Substitutions in a nanobody modelled against an Idiomarina SUKH superfamily protein

The starting design was a 121-residue nanobody that sat across helices, strands and a loop of its target, a SUKH superfamily protein from Idiomarina. All structures and outcomes were computed, and none was measured.

Target sequence: MTPPDHNTDIVGKFIDVSLYRELAETIPDENLEVIEQIPQKDKEQIVNAYKPYLNGMELSPFAVTLGDNVLFTNSVGTVYYVDFDFGVFDMGRSLDEFVAELKNGL

Starting nanobody, numbered sequentially: QVQLQESGGGLEQPGGSLRLSCATSGVTGKFREVGWYRQAPGKQRELVATFRFFGIIDYADFVEGRFTISRDNAKNTVYLQMNGLRPEDTAVYYCHAERFDFSTLDELDYWGQGTQVTVSS

The two are predicted to dock like this:
């Protein structure tokens, strides 16, 4: 299954940190705005720049939040959140579930 | 448009203390690294202390517990508390930051103009 393409518009949507246990325990209680969707042509270079921090996981980036946090998926569509200050977090969601939660949170 | 502005340098006696500040502005994201380097006359610039990824702090061996790096995110300011100053700490101290720019896909380094620390006998 391929990730959703860029015409699935999530820019301007907010991540409700309270929905995700690992984030809620570590990240300040604030909504994170998605500010950019990452185009296919840029994904390899971003992976290379983040590779030292991904703990050997094969992840593909799809979005950036305010504060330059990055959202990734693995090969089965599980969503990860990478915060350079706080770490790498498994969000416990498929990409479809995550996108649905973004759209419903408005 | 990123700007790093150091302050707090000056003349001090051995055993004295100084607190350096680095005010950061013009950035819309986070720095991957932010911290302090120094350069004494005739020497290469060397790391003093820096915040690295995931909250890790890295100190140079010569610090020997005398300096403490800290930050105040509300003020966008990074500090270096320097205690137990020695004449060999005499140098220009530079604030340094590193950022990934998602629009250009470049890793960017930023340097302040430096603040002089002089420790005299």
């Amino acid at each position: 299954m391929t990730p959703p393409d860029h015409n699935t518009d999530i820019v301007g949507k907010f991540i409700d940190v309270s929905l995700y246990r690992e984030l809620a325990e570590t990240i300040p209680d604030e909504n994170l705005e998605v500010i950019e969707q990452i185009p296919q042509k840029d994904k390899e270079q971003i992976v290379n720049a983040y590779k030292p921090y991904l703990n050997g996981m094969e992840l593909s980036p799809f979005a950036v939040t305010l504060g330059d946090n990055v959202l990734f998926t693995n090969s089965v569509g599980t969503v990860y959140y990478v915060d350079f200050d706080f770490g790498v977090f498994d969000m416990g969601r498929s990409l479809d579930e995550f996108v649905a939660e973004l759209k419903n949170g408005l | 448009q990123v700007q790093l502005q150091e302050s707090g340098g000056g003349l001090e006696q051995p055993g004295g203390s100084l607190r350096l500040s680095c005010a950061t502005s013009g950035v819309t994201g986070k720095f991957r690294e932010v911290g302090w380097y120094r350069q004494a006359p005739g020497k290469q610039r060397e790391l003093v202390a820096t915040f690295r990824f995931f909250g890790i702090i890295d100190y140079a061996d010569f610090v020997e517990g005398r300096f403490t790096i800290s930050r105040d995110n509300a003020k966008n300011t990074v500090y270096l508390q320097m205690n137990g100053l020695r004449p060999e700490d005499t140098a220009v101290y530079y604030c340094h930051a590193e950022r990934f720019d998602f629009s250009t896909l470049d890793e960017l380094d930023y340097w302040g103009q430096g603040t002089q620390v002089t420790v005299s006998s």

In CDR2, Phe53 and Phe54 lay against target Tyr53 and Phe84, while the backbone at 54 and 55 hydrogen-bonded to that of target Phe84 and Asp85. CDR1 Lys30 and framework Arg71 paired with nearby target aspartates. In CDR3, Phe100, Phe102 and Leu105 gathered around target Ile46. Each candidate altered the incumbent, the best nanobody so far, and was compared with it.

The first candidate, p.Phe54Asn, replaced a ring that touched target Tyr53, Asp83, Phe84, Gly87 and Val88. It was predicted to strengthen the interaction greatly and became the incumbent. Asn54 kept the backbone hydrogen bond and lay against target Phe86 and Gly87, while binder Phe53 gained target Val82, Gly87 and Val88. The smaller residue probably let the neighbouring ring settle in.

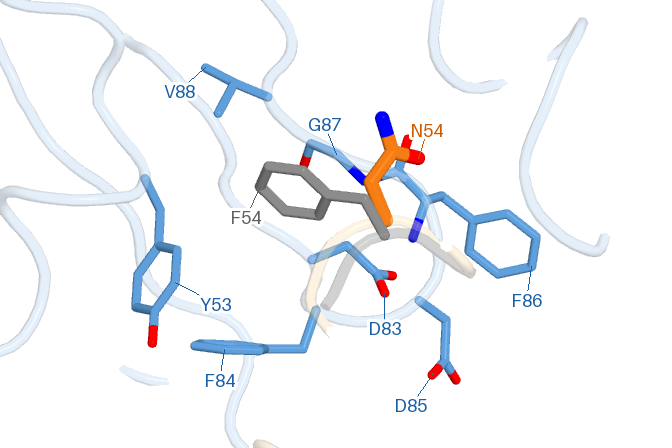
The p.Phe54Asn site near target Phe84, Phe86 and Gly87, with the old side chain gray, the new one orange and target residues blue. Dashes in these pictures mark polar contacts in a single prediction; only those that persist from model to model count as bonds in the text.

Next, p.Phe53Leu replaced that neighbouring ring, and p.Leu105Val shortened a side chain resting on target Asp42, Gln45 and Ile46. Together they appeared to disfavor predicted binding strongly. No reliable complex emerged, so lost hydrophobic packing was only a possible cause.

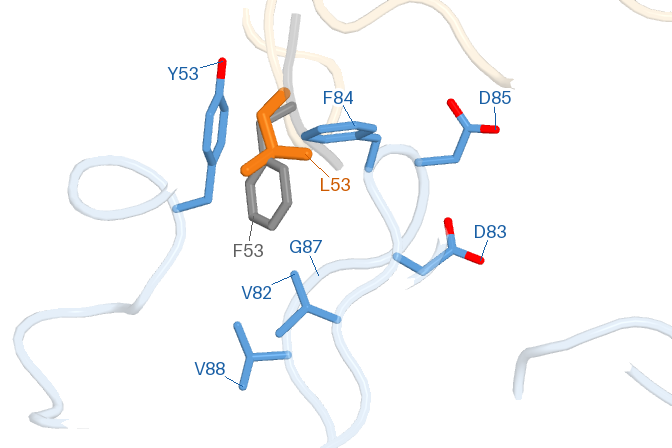
The p.Phe53Leu site with target Tyr53, Val82, Phe84 and Val88.

The pair p.Phe31Tyr and p.Arg99Ser altered a CDR1 residue that grazed target Phe84 and a CDR3 residue salt-bridged to target Asp68. Predicted engagement with the target faded. Tyr31 remained peripheral and Ser99 made no lasting contact, making the lost charge pair the likelier explanation.

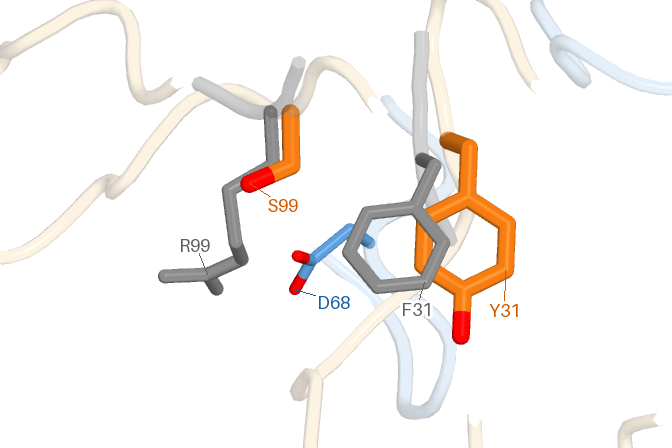
The p.Phe31Tyr and p.Arg99Ser substitutions with target Asp68.

The next candidate combined p.Phe53Tyr and p.Asn54Gly, beside target Phe84 and Gly87, with p.Phe102Ile and p.Leu105Lys, whose original residues touched target Ile46. With these installed, the nanobody was expected to prove a far inferior binder. It could not be placed with confidence, and no single substitution could be blamed.

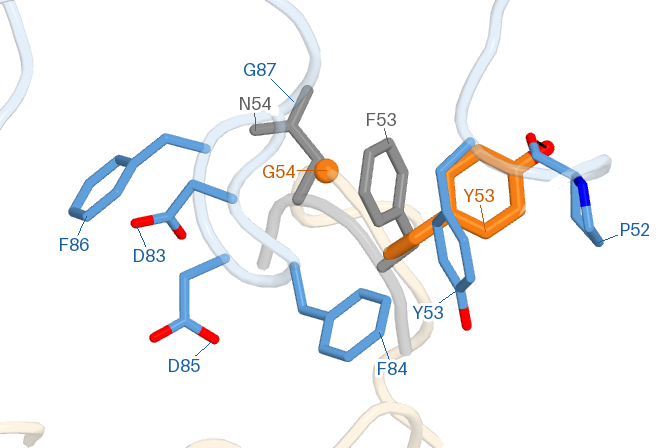
The p.Phe53Tyr and p.Asn54Gly sites with target Tyr53, Phe84 and Gly87.

Another joined p.Gly29Leu and p.Arg52Leu, at the fringes of target Asp68 and Phe84 respectively, to p.Phe53Gly and p.Asn54Thr in the closely packed CDR2 tip. By the model's reckoning, it bound much more weakly than the incumbent. Gly53 only skimmed the surface, Thr54 met target Tyr53 but lacked the backbone bond, and binder Lys30 lost target Asn69 and Asp85. Removing the ring plausibly unseated the loop.

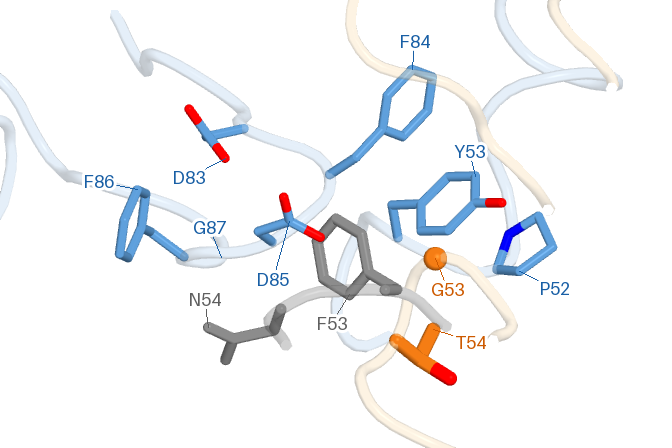
The p.Phe53Gly and p.Asn54Thr sites with target Tyr53, Phe84 and Asp85.

The substitution p.Ser103Arg changed a CDR3 residue with no stable target contact. It left the predicted interaction essentially alone and was not retained. Arg103 only brushed target Glu36, apparently too loosely for the opposite charges to help.

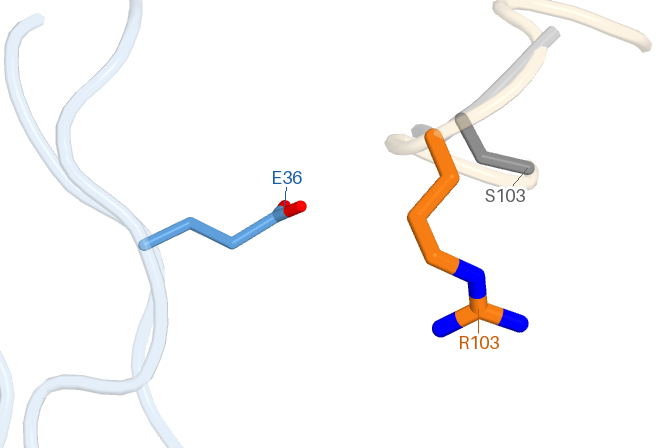
The p.Ser103Arg site with target Glu36.

Then came p.Thr28Ile, p.Phe31Ile and p.Arg52Tyr, at residues lightly touching target Gly67 or Phe84, with p.Asn54Gly beside target Phe86 and Gly87. As a set, they appeared to disfavor modelled binding. Gly54 kept the backbone bond and Tyr52 reached target Tyr53, but neither isoleucine held a contact. Binder Lys30 shifted from target Asn69 toward Asp68, which lost its salt bridge to binder Arg99, a rearrangement that may have outweighed the gains.

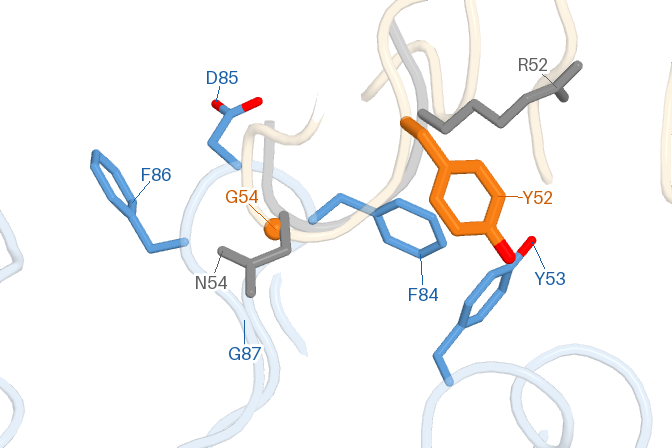
The p.Asn54Gly and p.Arg52Tyr sites with target Tyr53 and Phe84.

The pair p.Asn54Arg and p.Phe100Trp enlarged residues that lay, respectively, on target Phe86 and Gly87 and on target Ile46 and Ala49. Predicted engagement faded sharply. Arg54 lost target Phe86, Trp100 lost target Ile46, and binder Phe53 slipped off target Val88, suggesting that the extra bulk fitted poorly at one or both sites.

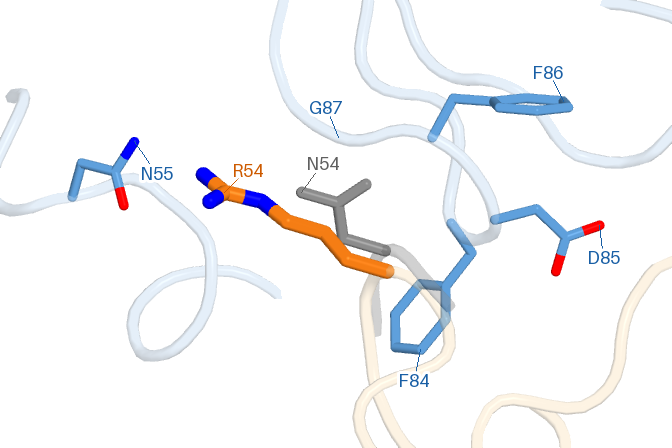
The p.Asn54Arg site with target Phe84, Phe86 and Gly87.

The substitution p.Arg52Lys exchanged a basic residue at the edge of target Phe84. With it installed, the nanobody was expected to be a roughly equivalent binder, and the incumbent stayed. Lys52 was just as peripheral, consistent with a conservative change at a lightly used position.

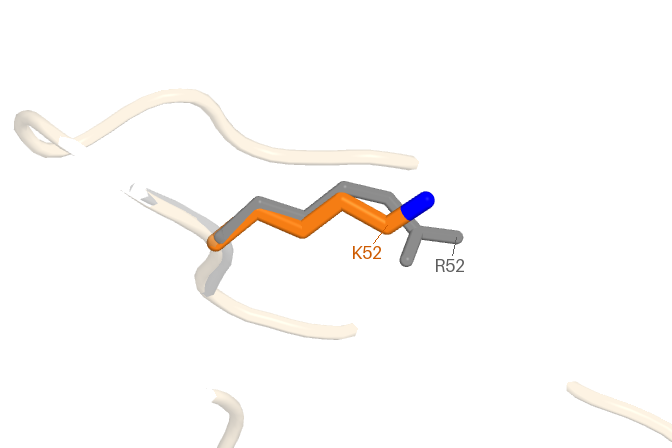
The p.Arg52Lys site, with no target residue near enough to be drawn.

Next, p.Asn54Tyr put a ring in place of the amide beside target Phe86 and Gly87. The model rated this a far weaker binder than the incumbent. Tyr54 made the contacts of the original phenylalanine and added a hydrogen bond to the backbone of target Tyr53, but binder Phe53 lost target Gly87 and Val88. The rings seemed to compete for one surface, so a better-connected residue gave a poorer predicted interface.

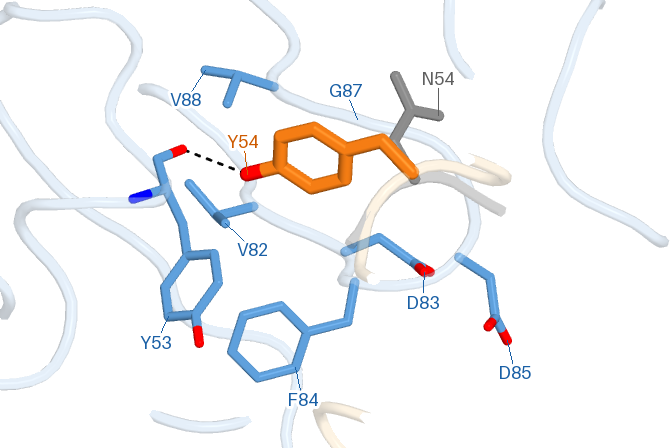
The p.Asn54Tyr site with target Tyr53, Phe84, Gly87 and Val88.

The following candidate lengthened the same amide through p.Asn54Gln and added p.Phe102Tyr, at a ring lodged among target Ile46, Tyr50, Val64, Asp68 and Val70. The pair was predicted to weaken the interaction greatly. No dependable arrangement was found. A hydroxyl may suit that largely nonpolar pocket poorly, though glutamine could also have been responsible.

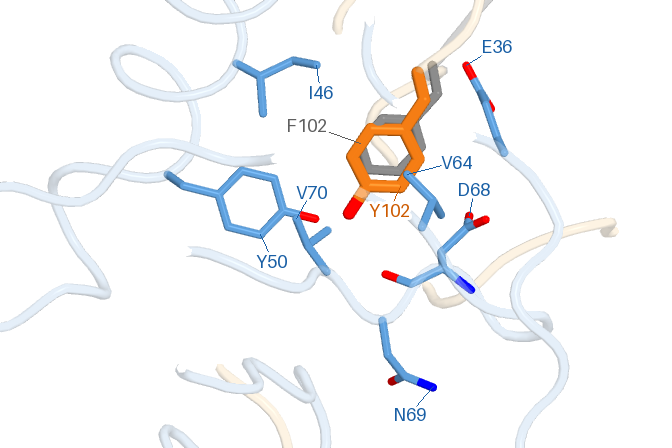
The p.Phe102Tyr site, laid onto the earlier design's pose, with target Ile46, Tyr50, Val64 and Val70.

Another candidate combined p.Lys30Asn, at a residue bonded to target Asn69 and Asp83, and p.Gly55His, beside target Asp85, with p.Phe100Trp and p.Phe102Ser, at the rings on target Ile46. Together they appeared strongly unfavorable to predicted binding. The complex was too uncertain to read, although removing both a charge and a pocket-filling ring was plausibly costly.

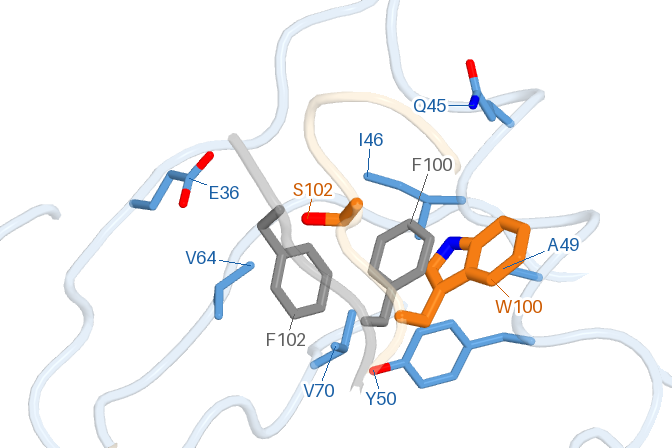
The p.Phe102Ser and p.Phe100Trp sites, laid onto the earlier design's pose, with target Ile46, Ala49 and Tyr50.

In the next, p.Arg32Met replaced a CDR1 residue touching target Phe84 and hydrogen-bonded to the backbone of target Ala49, and p.Phe102Leu changed the pocket residue. They came with p.Glu98Arg and p.Ser103Arg, at CDR3 positions lacking steady contacts. Predicted engagement intensified, and all four entered the incumbent. Met32 lay against target Tyr53 and Phe84, Leu102 preserved the pocket contacts, and Arg98 remained unengaged. Arg103 now formed salt bridges with target Glu36 and Asp68. Since it had been neutral alone, any benefit from it probably depended on the accompanying changes.

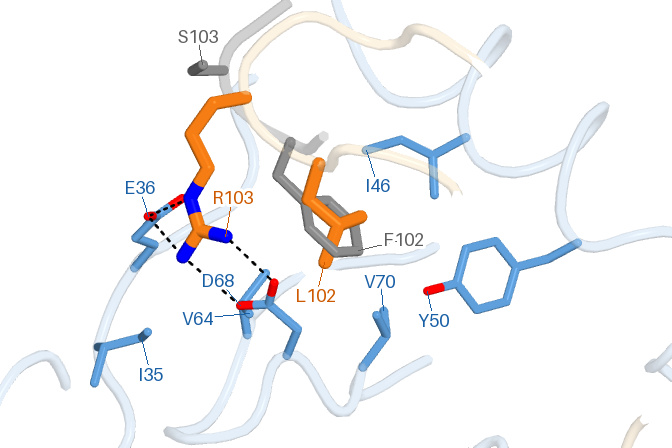
The p.Phe102Leu and p.Ser103Arg sites with target Glu36, Ile46, Tyr50 and Asp68.

The substitution p.Gly55Thr, at a backbone bond to target Asp85, was then combined with p.Arg99Tyr, by now only marginally near target Asp68, and with p.Phe100Met and p.Leu105Val, both on target Ile46. The result was expected to prove a much inferior binder. Val105 kept its partners, and Met100 traded target Tyr50 for Gln45. Thr55 lost the backbone bond, binder Asn54 left target Phe86 and Gly87, and binder Lys30 lost its salt bridge to target Asp83. A branched side chain at 55 may have disturbed the loop.

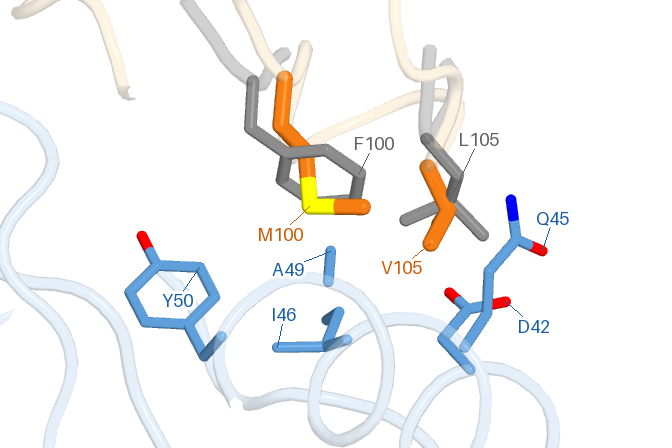
The p.Leu105Val and p.Phe100Met sites with target Gln45, Ile46 and Ala49.

The pair p.Glu33Asp and p.Asn54Gly shortened a CDR1 residue without steady contacts and removed the side chain beside target Phe86 and Gly87. By the model's reckoning, this was a stronger binder, and it became the incumbent. Asp33 made no lasting contact, Gly54 kept the bond to target Phe84, and binder Arg71 gained packing against target Asp85. Position 54 seemed to need mainly its backbone, though the contacts did not clearly explain the gain.

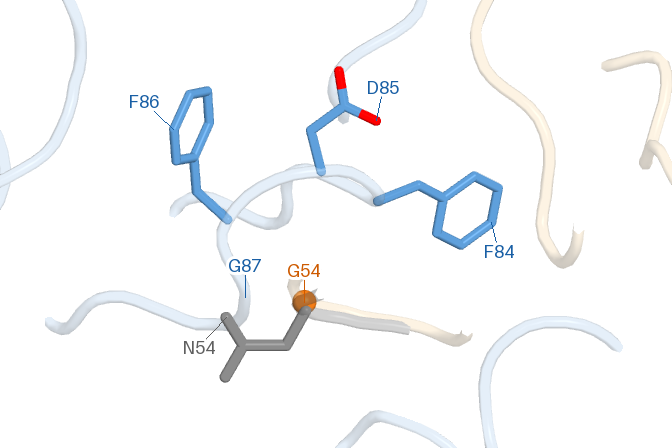
The p.Asn54Gly site with target Phe84, Asp85, Phe86 and Gly87.

Next, p.Gly29Phe added bulk at the margin of target Gly67 and Asp68, and p.Phe53Tyr added a hydroxyl to the ring on target Tyr53, Val82, Phe84, Gly87 and Val88. They were predicted to weaken the interaction severely. No credible placement resulted, and either addition might have crowded the interface.

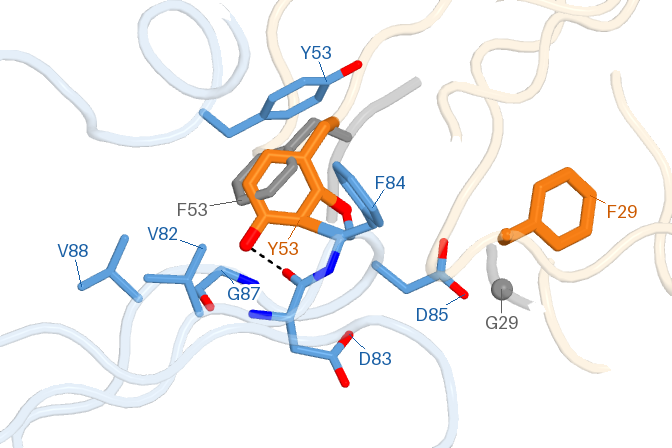
The p.Phe53Tyr and p.Gly29Phe substitutions with target Tyr53, Val82 and Val88.

A further candidate combined p.Phe31Leu and p.Arg52Ser, both bordering target Phe84, with p.Met32Ile, on target Tyr53 and Phe84, and p.Arg98Glu, at a residue that had come to hydrogen-bond to target Tyr53. Together they appeared to disfavor computed binding strongly. Positions 31, 32 and 52 kept similar contacts, but Glu98 lost the bond and binder Arg71 lost its packing on target Asp85. Charge reversal near an acidic target may have contributed.

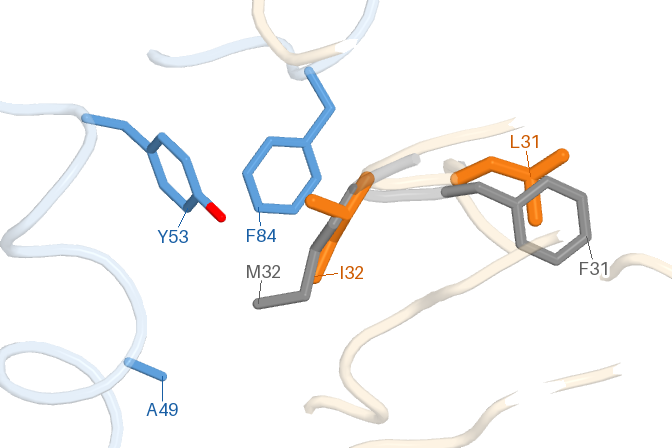
The p.Met32Ile and p.Phe31Leu sites with target Ala49, Tyr53 and Phe84.

The best design overall therefore carried p.Arg32Met, p.Glu33Asp, p.Phe54Gly, p.Glu98Arg, p.Phe102Leu and p.Ser103Arg. Its interface was modelled with confidence, and it was predicted to bind far better than the start.

Final nanobody: QVQLQESGGGLEQPGGSLRLSCATSGVTGKFMDVGWYRQAPGKQRELVATFRFGGIIDYADFVEGRFTISRDNAKNTVYLQMNGLRPEDTAVYYCHARRFDLRTLDELDYWGQGTQVTVSS

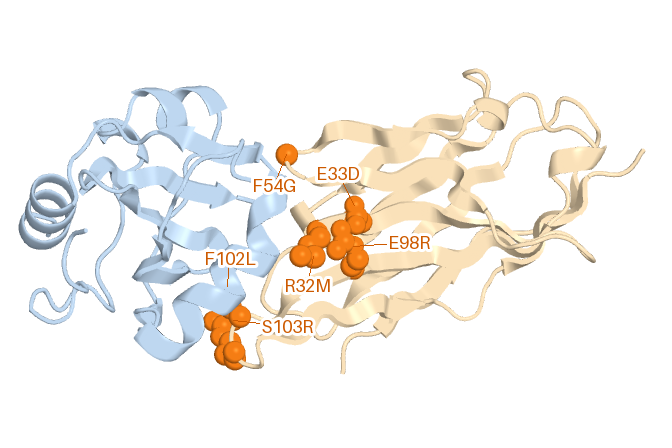
The whole final complex, with the target pale blue, the binder pale orange and side chains that differ from the start as orange spheres.

For this target, the predictions favored two hydrophobic anchors flanked by positive charge. One was binder Phe53 on target Tyr53, Val82, Phe84, Gly87 and Val88, supported by binder Met32. It fared best with asparagine or glycine at 54 and glycine at 55, whose backbones bonded to target Phe84 and Asp85. The other was binder Phe100, Leu105 and leucine or phenylalanine at 102, packed around target Ile46. Around these, binder Lys30, Arg71 and Arg103 met target Asp83, Asp85 and the Glu36 and Asp68 pair, respectively, while binder Arg98 bonded to target Tyr53. The clearest thing to avoid was an aromatic ring at 54. Replacing binder Phe53 or Gly55, enlarging position 100 and putting polar groups at 102 also accompanied large predicted losses, although each was tested only alongside other substitutions.